The starting design was a 90-residue helical minibinder, modelled with its first two helices lying against 7,8-dihydroneopterin aldolase from Cyanobacteriota. All structures and binding effects described here were predicted by computation, and none was measured in a laboratory.

Target sequence: MTHKVYSRIILLTIITIEPRFCLNISIQAITEMDFIEVSGIRCYGYTGYLPEEQVLGQWFEVDLILGVDLKDAGISDNLDDTSDYRQAIAIVKNHIKTTKVALIEKLTEMIAQEILSLPNVNHVRIRLTKLAPPIPDFPGNITIDITRKKD

Starting design: LQEELDSYARMVDILEEKVEEHRRAFEAGRPDLKSVQNYHLAWQSWFRNFKRTIPPSPRAERINRRFEKVLRKWAELVEELEAVFRALGL

On binder helix 1, E4 formed a salt bridge with target R42, S7 lay against target Y44 and W59, and I14 and L15 met target L56. On helix 2, S35, N38 and Y39 gathered around target E52, while L41, S45, R48 and N49 followed the proline-rich target loop from L131 to P139. Substitutions always refer to the binder, and each step was compared with the baseline, the best design up to that point.

In step 1, I14E with N38H was a large setback in predicted binding. The variant could not be placed reliably on the target. I14 had covered target V55 and L56, a nonpolar patch probably ill suited to a carboxylate, and N38 had hydrogen-bonded to target E52. This step could not separate the two effects, and both substitutions were dropped.

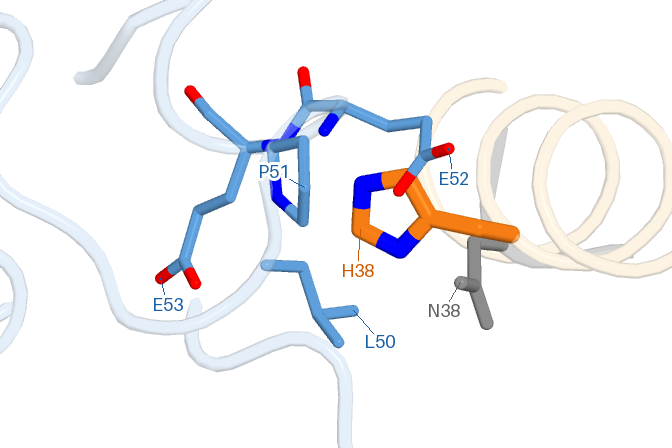
N38H overlaid on the earlier pose, with the old side chain gray, the new one orange and target L50, P51, E52 and E53 blue. Each close-up shows one of several predicted models, with close polar atoms joined by dashes; a bond that most other predictions lack is treated as absent in the text.

As a result of S45W in step 2, much predicted affinity was lost. Serine had fitted against target A132 and hydrogen-bonded to the P133 backbone. The variant gave no dependable binding geometry, suggesting that an indole was too bulky beside this loop, and it was discarded.

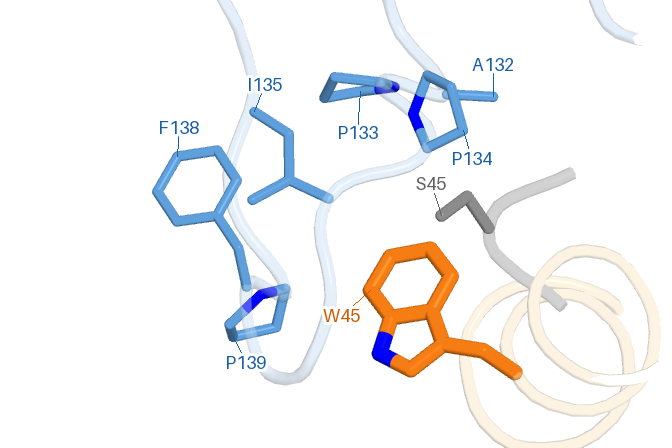
S45W overlaid on the earlier pose, near target A132 to I135, F138 and P139.

With S45A introduced in step 3, the target was expected to find the binder a tighter partner. Alanine kept the contact with target A132 but gave up the hydrogen bond to P133. A small side chain that favors helices and is easier to bury probably outweighed that bond. S45A entered the baseline.

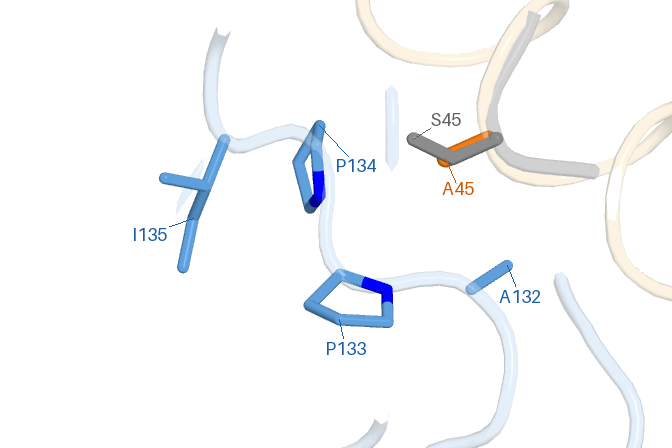
S45A beside target A132, P133, P134 and I135.

According to the prediction in step 4, the Y39W variant bound worse than the baseline. Both rings touched target E52, V55 and L56, but L56 lost binder L15 and gained binder M11 and W46. The larger ring may have unsettled the surrounding packing, and tyrosine was retained.

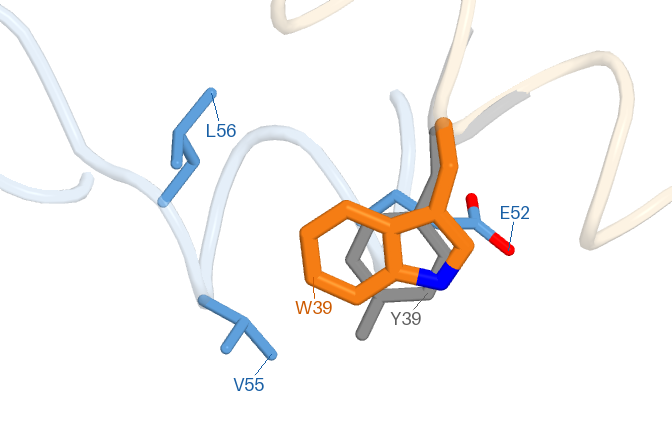
Y39W with target E52, V55 and L56.

In terms of modelled binding, A42V with W46N in step 5 was an improvement. A42 had only grazed the target, whereas valine nestled among target E52, E53, L56 and P134. W46 had hydrogen-bonded to target Y44 and leaned on Y44 and Q58; asparagine bonded to the target G57 backbone instead. Binder M11 also reached target L56, and binder N49 traded packing against target L131 for a bond to its backbone. Better filling and backbone recognition may both have contributed, and the pair was carried forward.

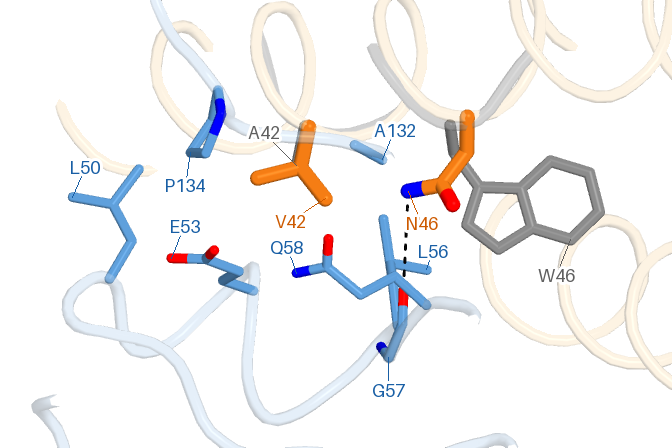
A42V and W46N among target E53, L56, G57, Q58, A132 and P134.

As a result of S7P and W43G in step 6, predicted affinity was gained. Proline stayed against target Y44 and W59 without serine's hydrogen bond to W59, while position 43 only brushed target L56 before and after. Binder E3 drew back from target W59, binder N46 met target A132, and binder N49 reverted to packing against target L131. Proline often sits well on aromatic rings, which may explain the gain, although neither substitution was tested alone. Both joined the baseline.

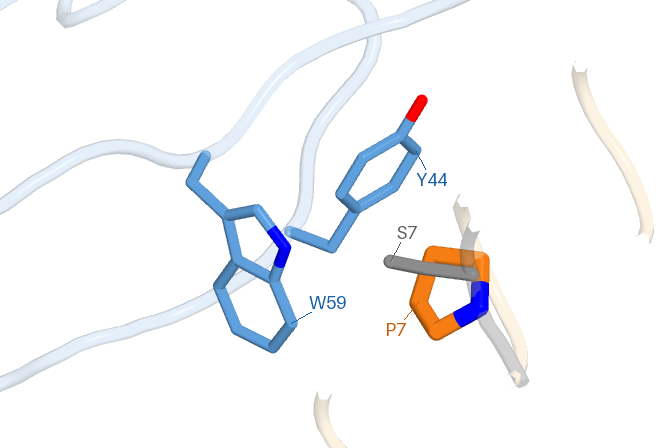
S7P beside target Y44 and W59.

With L15T and N49I built in at step 7, the binder was predicted to be an essentially unchanged partner. Threonine preserved the contact with target L56. Isoleucine touched target A132 as well as L131, but binder N46 lost A132, perhaps offsetting the addition. Neither substitution was kept.

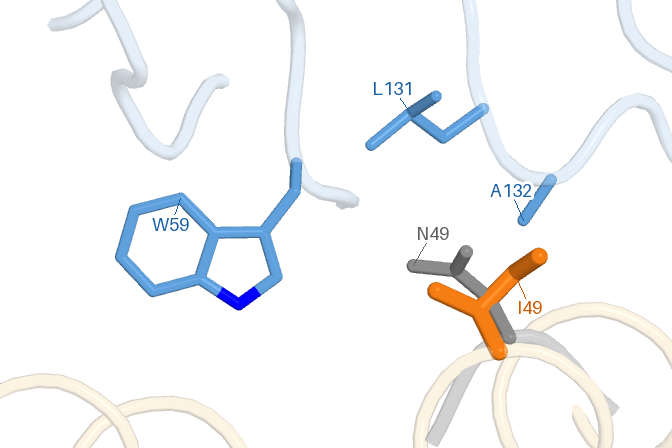
N49I with target W59, L131 and A132.

The E3D and R52V variant of step 8 was computed to bind about as well as the baseline, which was retained. Either acid at position 3 only skimmed target W59, and valine gave up arginine's marginal contact with target L131 and N141. Both positions appeared peripheral.

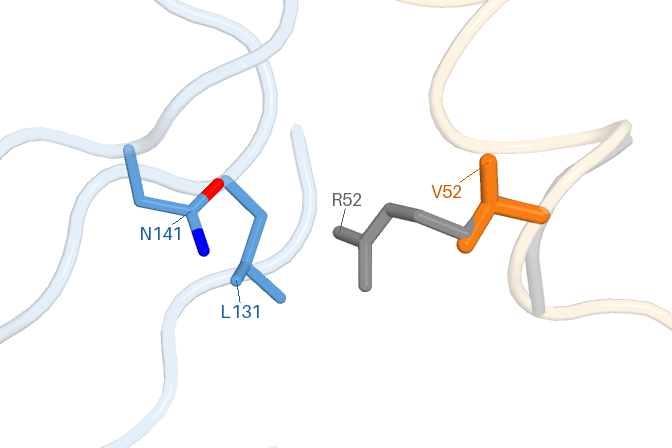
R52V near target L131 and N141.

For predicted binding, S35A with N38R in step 9 was neither a gain nor a loss. The hydrogen bonds from S35 and N38 to target E52 gave way to an arginine salt bridge, while position 38 stayed against target L50. The exchange seemed roughly even and was not adopted.

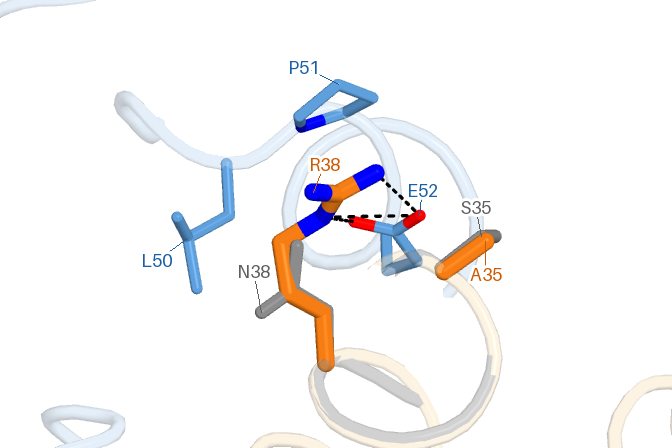
S35A and N38R beside target L50, P51 and E52.

Following D6N in step 10, modelled affinity stayed about level. Neither side chain made lasting contact with the target, which probably explains why removing the charge mattered little. The baseline stood.

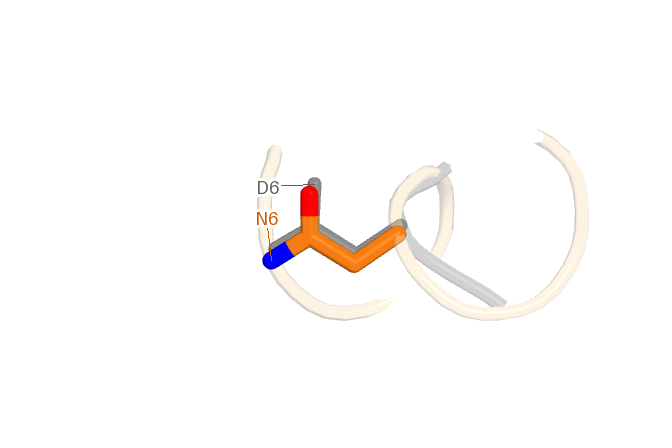
D6N, with no target residue close enough to be drawn.

Given L41M and N49V in step 11, the target was expected to find the binder much the same partner. Methionine rested on target P134 and P136 as leucine had, and valine reached target A132 in addition to L131. The prolines apparently accepted either nonpolar side chain at position 41. The pair was not retained.

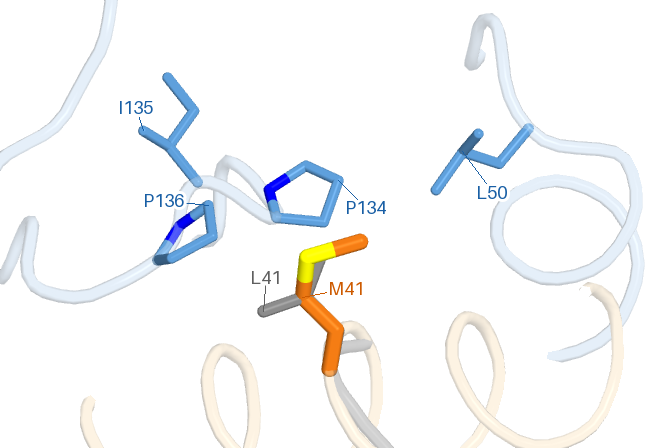
L41M with target L50, P134, I135 and P136.

According to the prediction in step 12, the N49L and L81E variant bound much like the baseline, and it was set aside. Leucine extended from target L131 to W59 and A132, but binder V42 lost target E52, and binder N46 lost target G57 and A132. These changes may have cancelled out. Position 81, on helix 3, had no steady contact in either form.

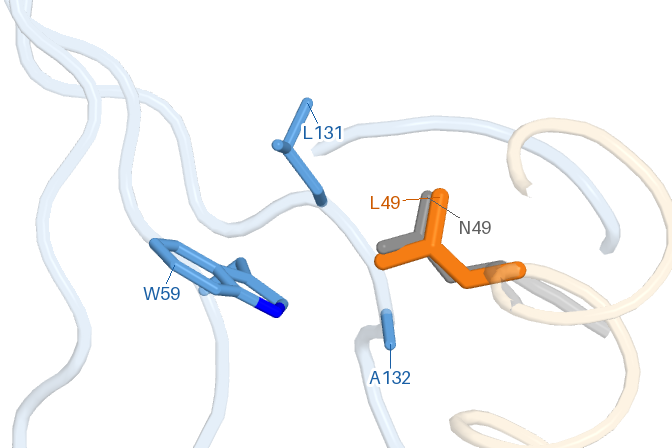
N49L beside target W59, L131 and A132.

In terms of computed binding, N46R with R48S in step 13 was a setback. R46 kept the bond to the target G57 backbone and added a salt bridge to E53, a bond to the A132 backbone and contact with Q58. Serine lost R48's faint contact with the target loop. Among other shifts, binder A45 moved from target A132 to P134, and binder V42 lost target E52. Accommodating arginine may have cost more than its polar contacts returned, but its effect was not isolated. Both substitutions were dropped.

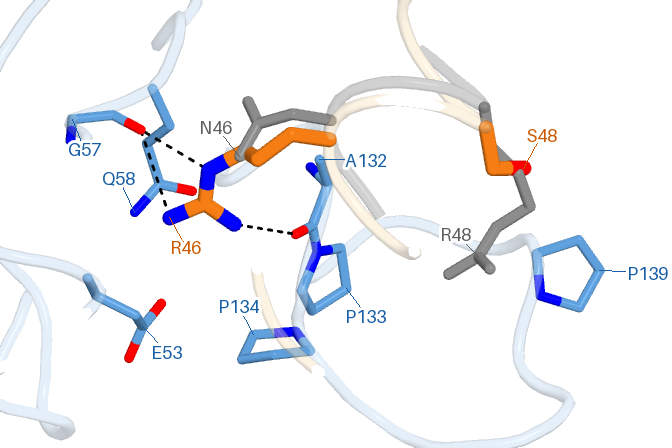
N46R and R48S with target E53, G57, Q58, A132, P134 and P139.

As a result of R10T and R48P in step 14, predicted affinity was neither gained nor lost. R10 had only grazed target Y46, and R48 the proline-rich loop; neither replacement held a contact, although binder N49 gained a bond to the target L131 backbone. Both arginines seemed dispensable, pointing to N46R as the likelier liability in step 13. The baseline was unchanged.

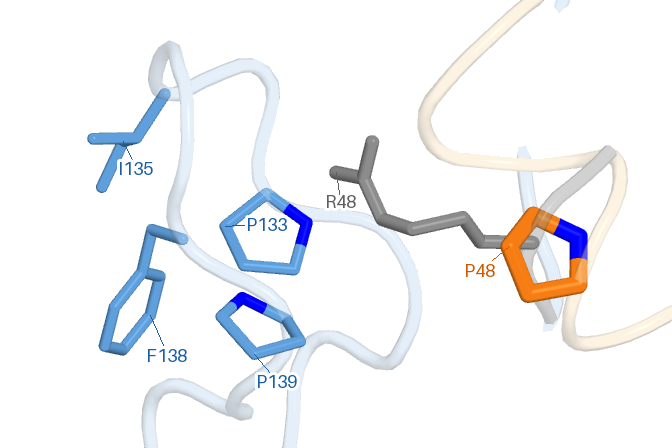
R48P near target P133, I135, F138 and P139.

With M11W and R52Q introduced in step 15, the binder was predicted to be a looser partner. Methionine had touched target L56, whereas tryptophan also reached Y44 and Q58 and hydrogen-bonded to Y44 and the L56 and G57 backbones. However, binder E4 lost target R42 and W59, and binder N46 lost its bond to target G57. Since Q52 remained marginal, the indole plausibly displaced more useful interactions. The pair was discarded.

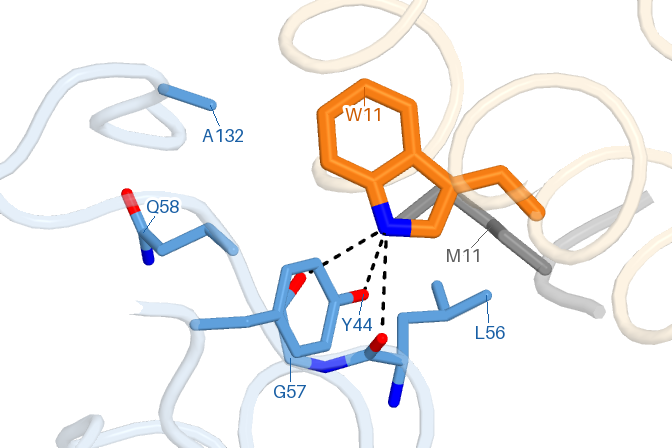
M11W among target Y44, L56, G57, Q58 and A132.

The Y39Q variant of step 16 was computed to bind worse than the baseline and was not kept. Glutamine still met target E52 but no longer covered L56, and a new contact between binder K18 and target V55 apparently did not compensate. Together with Y39W, this suggested that the site suited a ring of tyrosine's size.

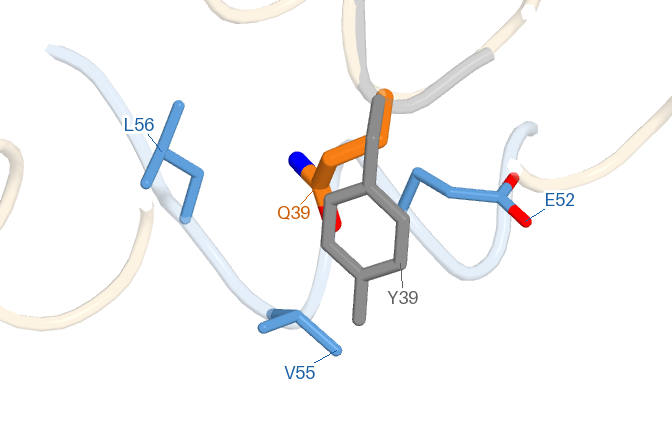
Y39Q with target E52, V55 and L56.

In terms of predicted binding, N38H with R48V in step 17 was about neutral, and the baseline stood. Histidine reproduced asparagine's contact with target L50 and E52, including the hydrogen bond to E52, while valine lost only glancing loop contacts. This tolerance implicated I14E in step 1, although the surrounding sequence had since changed.

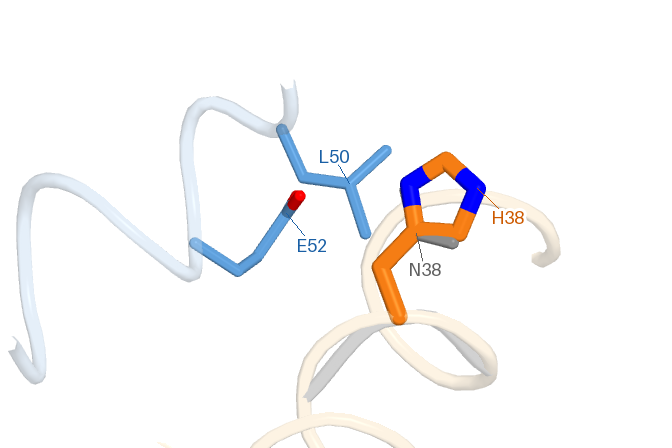
N38H beside target L50 and E52.

The best design overall came from step 6 and carried S7P, A42V, W43G, S45A and W46N. It was predicted to bind far better than the start, with a confidently modelled interface.

Final design: LQEELDPYARMVDILEEKVEEHRRAFEAGRPDLKSVQNYHLVGQANFRNFKRTIPPSPRAERINRRFEKVLRKWAELVEELEAVFRALGL

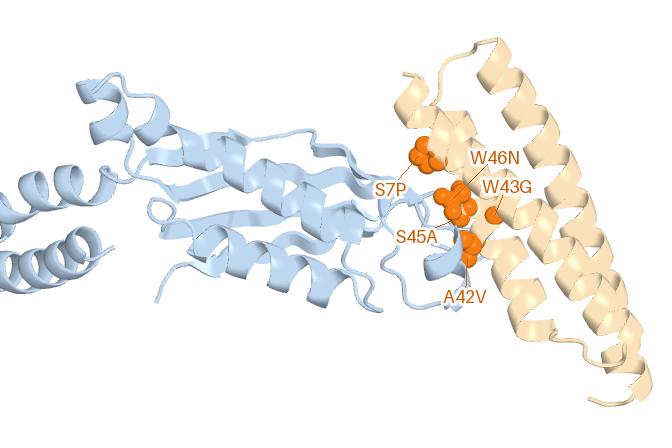
The final complex, with the target pale blue, the binder pale orange and side chains that differ from the start as orange spheres.

Taken together, the predictions favored closely fitting nonpolar side chains around target L56, supplied by binder M11, I14, L15, Y39 and V42, although threonine was tolerated at 15. Along the target's proline-rich loop, they favored alanine at binder position 45 and accepted leucine or methionine at 41 and asparagine or an aliphatic residue at 49. Binder P7 and Y8 covered target W59, with P7 also meeting target Y44. The preferred design placed an acid at 4 opposite target R42, asparagine at 46 against the target G57 backbone, and a hydrogen-bond donor or cation at 38 for target E52. Support for P7, V42, G43 and N46 came only from paired substitutions.

The predictions disfavored bulk at 45 and either tryptophan or glutamine at 39 and, less certainly, an acid at 14, tryptophan at 11 and arginine at 46. Larger side chains that added contacts while dislodging their neighbors' brought no predicted benefit.